Swapping side chains on a minibinder against a CheC-like protein

The site on this target, the inhibitor of MCP methylation (CheC-like protein) from Planctomycetia, posed a mixed chemical problem. Greasy methionines and leucines lay beside acids and amides on a largely helical surface, so a binder had to cover nonpolar patches while finding partners for the polar groups among them. All structures and binding outcomes here were computed, not measured.

Target sequence: MISTEDILTITENVFTTMIDSPVELDNDESDLAAHAPITGCVQIAGEWSGAVLVQTTGDFATQAASKMLMLDQAEVCIEDRQDTMAEIANMIGGNIKSLVPGPSTLSLPTVTTGEDFDIRIFGTTVENSVAMTANGQQLKVIVCRGCE

Starting binder, 91 residues: GVIEIEGAEDLSPLQASFKVKGEIFRYVKKRRRDPRIPSSVIIRFRVPVSEELEEYLEDMAENFEFEHRDVDIDLDFDPDENRVDVVVTVN

The predicted pose of the binder on its target:
Amino acid sequence: MISTEDILTITENVFTTMIDSPVELDNDESDLAAHAPITGCVQIAGEWSGAVLVQTTGDFATQAASKMLMLDQAEVCIEDRQDTMAEIANMIGGNIKSLVPGPSTLSLPTVTTGEDFDIRIFGTTVENSVAMTANGQQLKVIVCRGCE
Amino acid sequence: GVIEIEGAEDLSPLQASFKVKGEIFRYVKKRRRDPRIPSSVIIRFRVPVSEELEEYLEDMAENFEFEHRDVDIDLDFDPDENRVDVVVTVN
């Protein structure tokens, strides 16, 4: 059972350390899908199986890449954003993996961008979805639990 | 070369592991973008060395190498100097 507090704490640690960005709960739960978001995903396979998705805006992904790679925002390319979101998903997902019972492995991260993305997690249900903001940008972390 | 990273002395072991991972990630990206960047570097952190930090960093390094098969990471802990040297090689 992965709580909202666990997700918030993990996300805060990653974002504060890596991006120097405070994170707060977003009570509005804005619809990121309407803004063509960028999504990083890792899968957890083992006694507990599921997936962790990290979604945010393209603008924030550019800001995050700028901070992590020490680049001016104008120098950030699409590949830089994708690599950064993959790393963020890996860090958050890896820490969530440490909370699940039993032995498990973490997949390599995948990143989806663009207006027509459809992320399908095989036979999963959303266990928890936490909407947050970072520097005024929408951020969501979604934990999905797999079906047997 | 040696790259010295400041600001890790007050971080918890977990936060320090994130900081270390981020600096490795940044170097690997620099090297992949510019082949004039050396293939091997020492990244030096000033951080209290604890058993917890060693465990976090060893796990991080193994996972990083799994995810980035062209990267080798060696860790050198010096508790007396509150120092961790991270040797990063991009093949």
């Amino acid at each position: 059972m992965i709580s909202t507090e666990d997700i918030l704490t993990i996300t805060e640690n990653v974002f504060t350390t890596m991006i120097d960005s405070p994170v707060e709960l977003d009570n509005d739960e804005s619809d990121l899908a309407a803004h063509a978001p960028i999504t990083g995903c890792v899968q957890i396979a083992g006694e507990w199986s599921g997936a962790v998705l990290v979604q945010t805006t393209g603008d924030f992904a550019t800001q995050a890449a700028s901070k992590m790679l020490m680049l001016d925002q104008a120098e950030v390319c699409i590949e830089d954003r994708q690599d950064t979101m993959a790393e963020i998903a890996n860090m958050i997902g890896g820490n969530i993996k440490s909370l699940v019972p039993g032995p498990s492995t973490l997949s390599l991260p995948t990143v989806t961008t663009g207006e027509d993305f459809d992320i399908r997690i095989f036979g999963t249900t959303v266990e928890n979805s936490v909407a947050m903001t970072a520097n005024g940008q929408q951020l969501k972390v979604i934990v999905c639990r797999g079906c047997e | 070369g040696v790259i010295e990273i400041e600001g890790a002395e007050d971080l918890s072991p977990l936060q320090a592991s994130f900081k270390v991972k981020g600096e490795i990630f940044r170097y690997v990206k620099k090297r992949r973008r510019d082949p004039r960047i050396p293939s091997s570097v020492i990244i030096r952190f000033r951080v209290p060395v604890s058993e917890e930090l060693e465990e976090y960093l060893e796990d991080m390094a193994e996972n990083f190498e799994f995810e980035h098969r062209d990267v080798d990471i060696d860790l050198d802990f010096d508790p007396d100097e509150n120092r961790v040297d991270v040797v990063v090689t991009v093949n």

The binder met the site mainly with its first helix, helped by its second. Each variant was built on the best design so far, called the reference, and compared with it. All swaps were in the binder.

The first variant changed E to D at position 4, in the first strand, and I to M at position 24, in the first helix. Neither residue had a lasting contact with the target. Following these swaps, predicted binding was essentially unaltered. The new side chains made no contact either, and the reference stood.

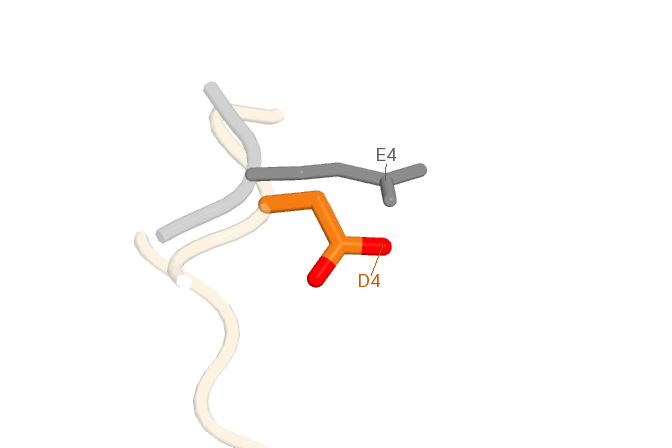
E to D at position 4, with no target residue near enough to draw; close-ups show old side chains gray, new ones orange and target residues blue. Each close-up shows one of several predicted models, with close polar atoms joined by dashes; the text counts only contacts that most of the models share.

Next came R to H at position 33, in the first helix, where the arginine lay against the target's L71 and formed a salt bridge with D80. The predicted effect on binding was strongly negative, and the swap was dropped. No reliable bound arrangement emerged. Histidine, shorter and mostly uncharged, probably could not replace the ion pair.

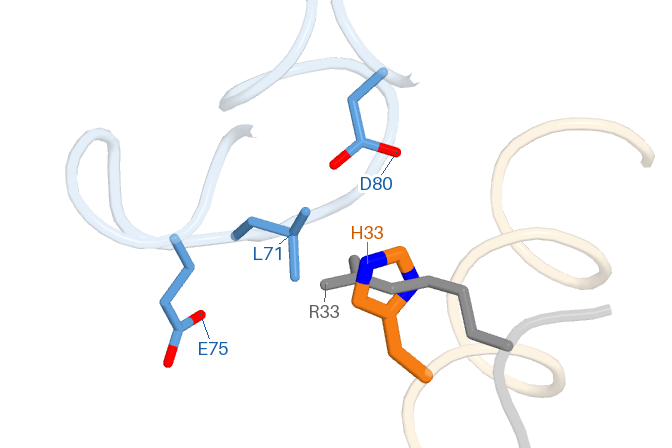
R to H at position 33, with target L71, E75 and D80.

Q to F at position 15 was paired with K to W at position 19. These first-helix residues had only grazed the target, Q15 at N13 and T17, and K19 at T17 and M18. In the model, this variant looked like a far worse binder than the reference. It could not be placed with confidence and was discarded. Either ring may have crowded the edge of the interface.

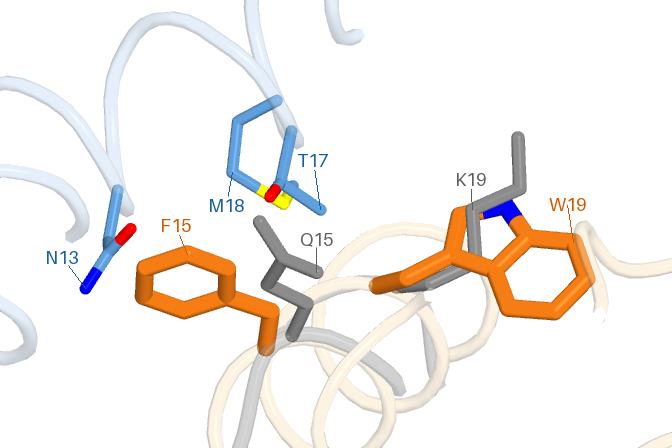
Q to F at position 15 and K to W at position 19, laid onto the earlier pose, with target N13, T17 and M18.

Another variant combined F to R at position 25 with F to Q at position 64. F25, in the first helix, rested on the target's M68, L69, D83 and E87, while F64, in the second, brushed E87. This sequence was predicted to bind much more loosely and was set aside. Its position on the target was uncertain. Putting a charge against M68 and L69 was a plausible cause, though the swaps were not separated.

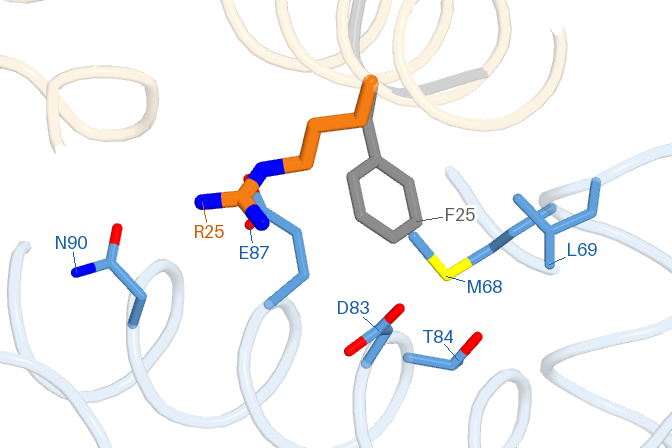
F to R at position 25, laid onto the earlier pose, with target M68, L69, D83, T84, E87 and N90.

K to Q at position 21 came with V to M at position 47. K21, in the first helix, had a salt bridge to the target's E87, a hydrogen bond to N90 and contact with M91; V47, in the second strand, had no steady partner. Predicted binding was greatly enhanced, and this became the reference. Q21 hydrogen-bonded to E87 and N90 and still met M91, while binder L14 and Q15 engaged the target's N13. A neutral amide, able to donate and accept hydrogen bonds, may suit this partly greasy spot. M47 stayed off the interface, but its share was unknown.

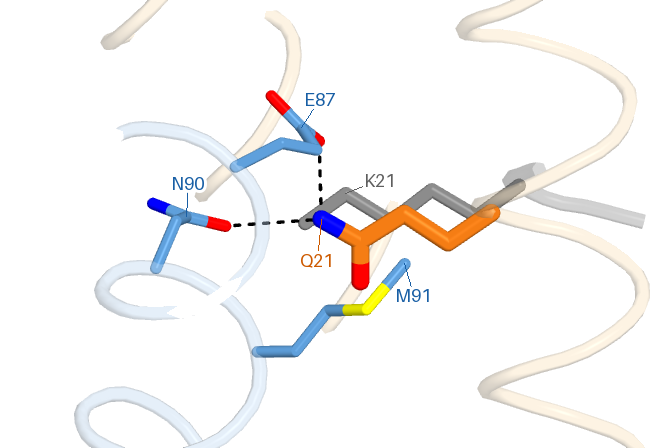
K to Q at position 21, with target E87, N90 and M91.

Q to V at position 21 and R to T at position 33 then replaced the binder's partners for E87 and N90 and for D80, respectively. The computed effect was sharply negative, so neither was kept. V21 leaned on the target's E87 and M91 without hydrogen bonding, and T33 lost touch altogether. Both side chains were probably too short, and valine had no polar group to offer.

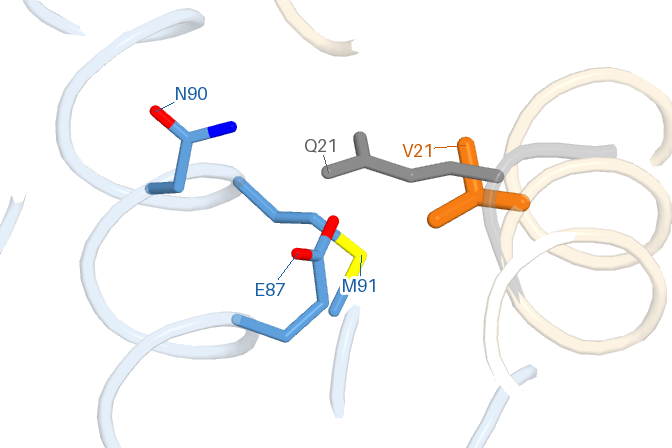
Q to V at position 21, with target E87, N90 and M91.

Q to W at position 21 was tried alone, replacing the amide that bonded to the target's E87 and N90. The variant looked neither better nor worse in the prediction, and glutamine stayed. Tryptophan kept a hydrogen bond to E87 and spread over N90 and M91. Its broader surface may have offset the lost bond to N90.

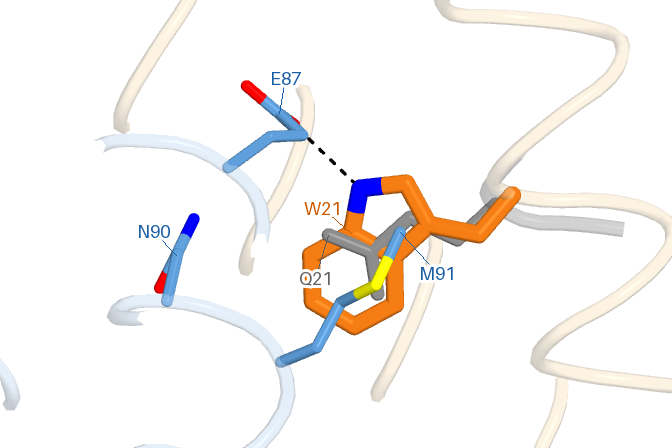
Q to W at position 21, with target E87, N90 and M91.

H to N at position 68 altered a loop residue that hydrogen-bonded to the target's E87. This sequence was predicted to bind more loosely and was not retained. N68 found no stable partner, and binder Q21 lost its bond to N90. The shorter side chain may have unsettled the polar network there.

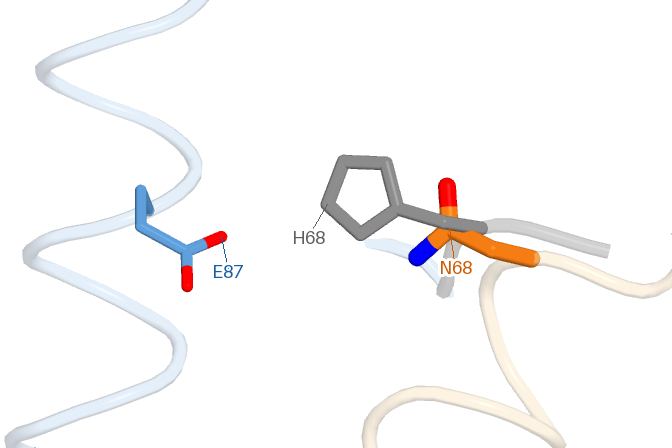
H to N at position 68, with target E87.

F to Y at position 18 was combined with F to W at position 64. F18, in the first helix, nestled among the target's N13, V14, T17, M91 and N95, and F64 lay against E87. Following these swaps, predicted binding was greatly reduced, and both were dropped. Y18 gained a hydrogen bond to N95, but W64 only skimmed E87, and binder L14 and Q15 let go of N13. Either larger ring could have shifted the fit.

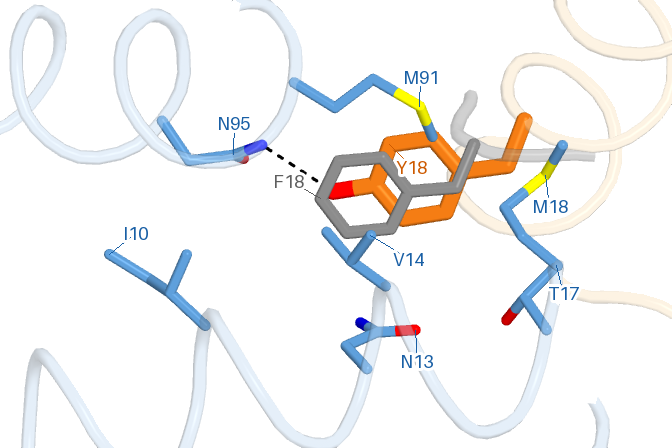
F to Y at position 18, with target I10, N13, V14, T17, M18, M91 and N95.

F to H at position 25 came with N to S at position 63. F25 covered the target's M68, L69, D83, T84 and E87, and N63, in the second helix, touched L106. The modelled effect was heavily negative, leaving the reference in place. No dependable complex was obtained. A smaller, polar ring may have covered the nonpolar patch poorly, though the serine could also have contributed.

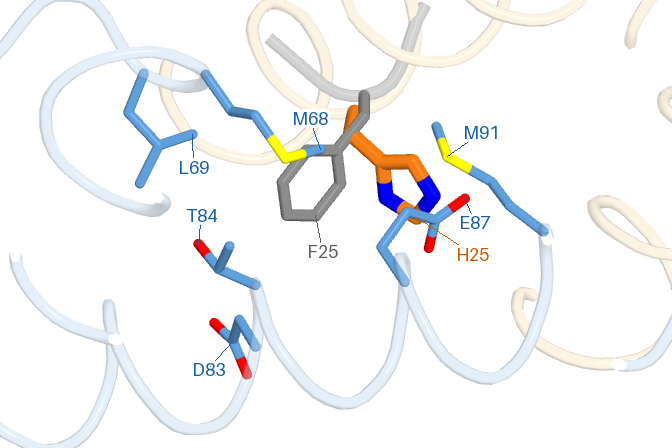
F to H at position 25, laid onto the earlier pose, with target M68, L69, D83, T84, E87 and M91.

G to R at position 22 was paired with F to R at position 66. G22, in the first helix, hardly met the target's M18 and M91; F66, in the second, lay along L106, S107 and L108. The variant looked like a worse binder in the model and was discarded. R22 bonded to the backbone of T17 and M18, while R66 barely reached the leucines. Binder Q15 and Q21 lost their bonds to N13 and N90, suggesting that the new contacts came at the expense of existing ones.

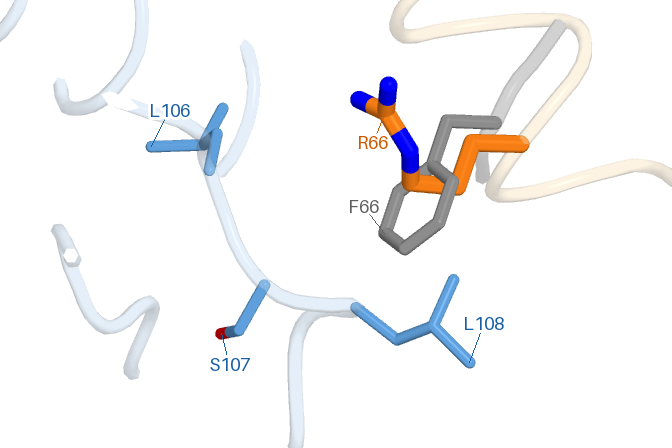
F to R at position 66, with target L106, S107 and L108.

F to Y at position 25 added a hydroxyl to the ring over the target's M68, L69, D83, T84 and E87. The sequence was predicted to bind with about unchanged tightness, so phenylalanine stayed. Y25 preserved that packing and hydrogen-bonded to the side chain and backbone of T84. Those bonds may only have repaid the cost of taking the hydroxyl out of water.

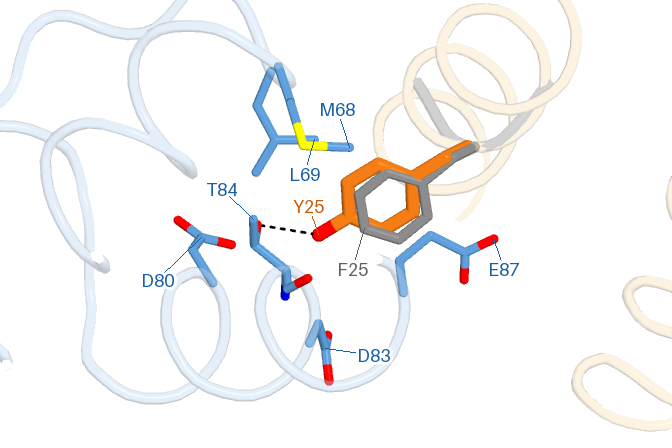
F to Y at position 25, with target M68, L69, D80, D83, T84 and E87.

F to N at position 66 removed the ring that lay along the target's L106, S107 and L108. Following this swap, predicted binding was enhanced, and the variant became the reference. N66 scarcely touched the leucines, while binder Q21 settled against E87. The contacts did not clearly explain the gain.

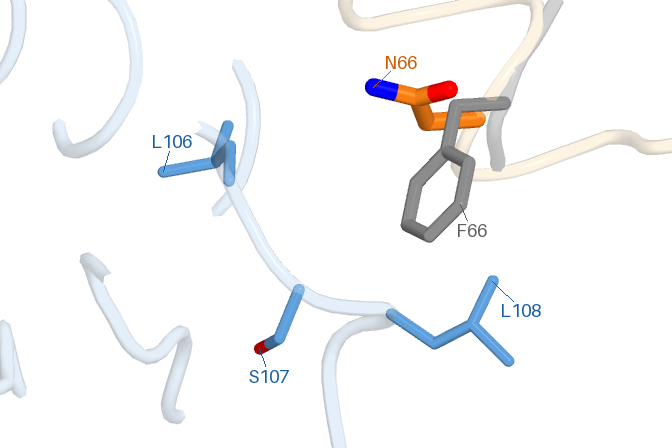
F to N at position 66, with target L106, S107 and L108.

L to A at position 14, in the first helix, and F to L at position 64 trimmed residues resting on the target's N13 and E87, respectively. The predicted effect was neutral, and neither was adopted. A14 lost contact, L64 grazed E87 and N90, and binder H68 gave up its bond to E87. Binder K19 gained a bond to the backbone of T17, which may have compensated.

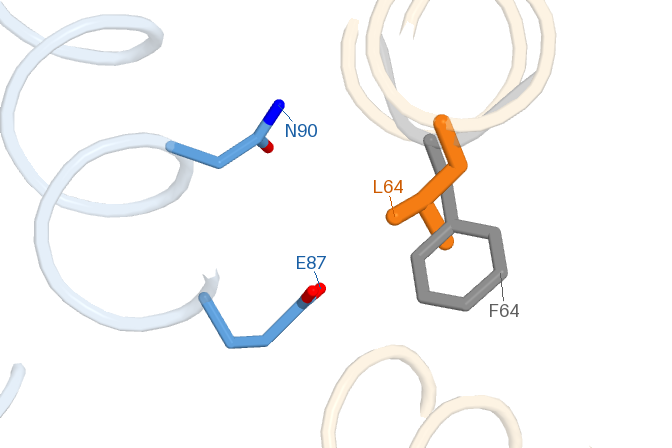
F to L at position 64, with target E87 and N90.

R to L at position 26 replaced a first-helix arginine that bonded to the backbone of the target's M68 and lay across L69 and M70. The variant looked like a much worse binder in the prediction and was dropped. The model gave no trustworthy placement. Leucine offered nonpolar surface, but presumably missed arginine's reach and hydrogen bonding.

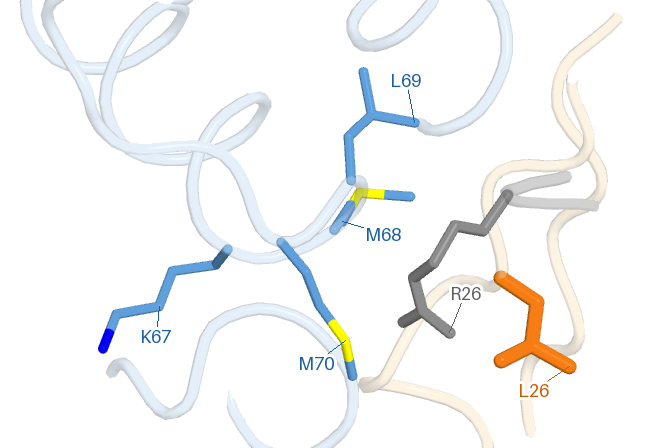
R to L at position 26, laid onto the earlier pose, with target K67, M68, L69 and M70.

R to Y at position 33 came with E to K at position 67. R33 paired with the target's D80. E67, in the second helix, bonded to N90 and touched P109, but sat near the like-charged E87. The sequence was predicted to bind more loosely and was not kept. Y33 hydrogen-bonded to D80, and K67 formed a salt bridge with E87 but lost the bond to N90. The new ion pair apparently did not make up for what was surrendered.

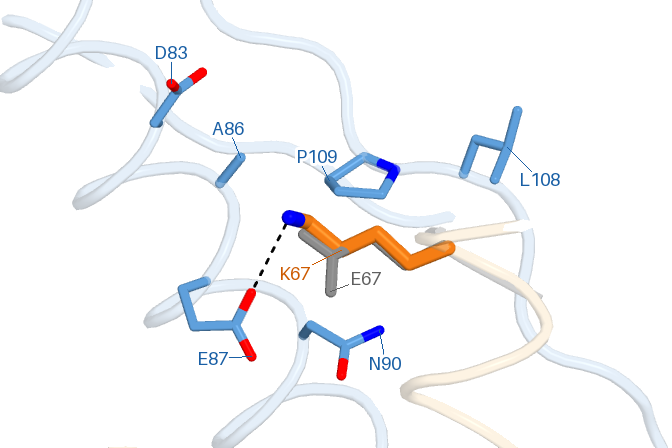
E to K at position 67, with target D83, A86, E87, N90, L108 and P109.

P to E at position 48 changed a loop residue with no persistent target contact. Predicted binding was about unaltered, and proline stayed. The glutamate also remained clear of the target, which probably explained the indifference.

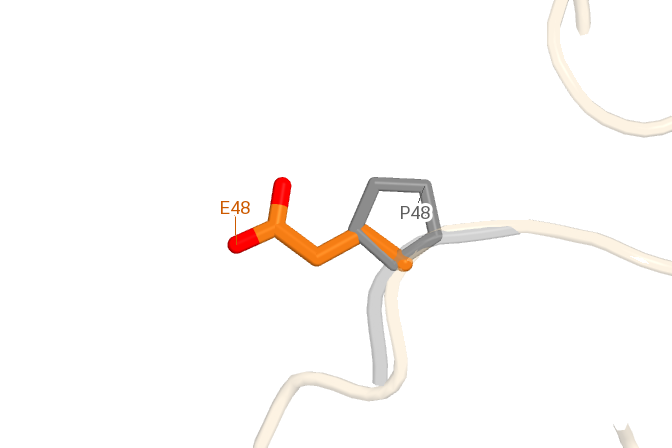
P to E at position 48, with no target residue near enough to draw.

I to M at position 24 returned, now with F to A at position 45, in the second strand. Neither residue had held a target contact. The predicted effect was positive, and both were carried forward. The new side chains stayed off the interface, but binder K19 gained a hydrogen bond to the backbone of the target's T17, and binder N63 one to K97. Repacking within the binder may have adjusted its helices, though neither swap was tested alone.

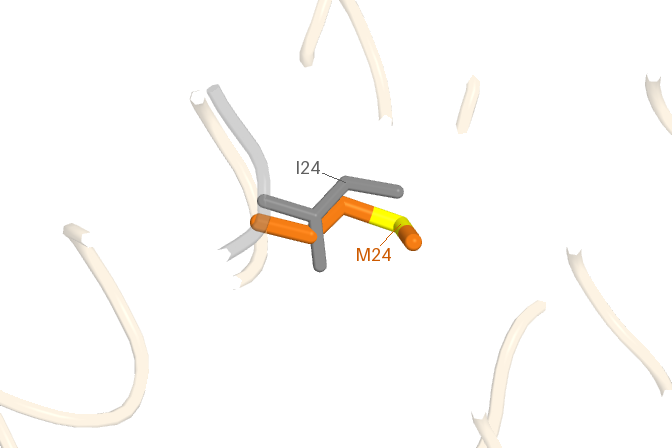
I to M at position 24, with no target residue near enough to draw.

That variant was the best overall, with a confidently modelled interface and far better predicted binding than the start. It differed from the start by Q21, M24, A45, M47 and N66.

Final binder: GVIEIEGAEDLSPLQASFKVQGEMFRYVKKRRRDPRIPSSVIIRARMPVSEELEEYLEDMAENFENEHRDVDIDLDFDPDENRVDVVVTVN

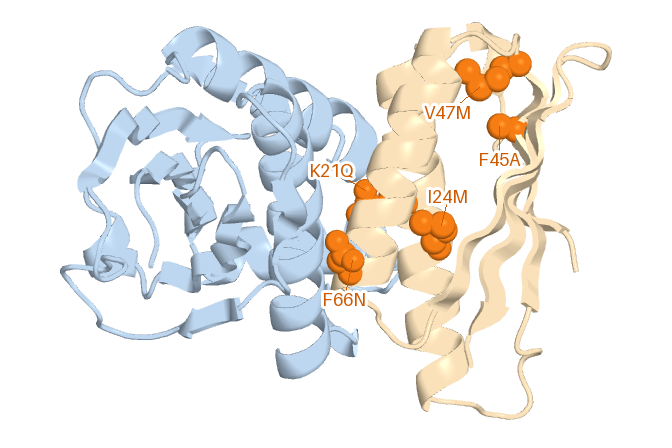
The final complex, with the target pale blue, the binder pale orange and side chains that differ from the start as orange spheres.

The predictions favored an interface carried by the binder's first helix. They favored phenylalanine at position 18, against the target's V14 and M91, and phenylalanine or tyrosine at 25, over M68 and L69. Position 21 suited glutamine or tryptophan, each able to hydrogen-bond to E87 while touching M91. Arginine was preferred at 26, for the backbone of M68, and at 33, for D80; binder K29, never swapped, paired with D80 and D83. Beyond that helix, the predictions favored asparagine over phenylalanine at 66 and histidine over asparagine at 68, with N63 and E67 bonding to the target's N90.

The clearest things to avoid were leucine at 26 and histidine at 33. Variants with arginine or histidine at 25, valine at 21, or added bulk at 15, 18, 19, 22 or 64 also had weaker predicted binding, though each carried a second swap. An extra hydrogen bond or salt bridge alone did not guarantee a better prediction.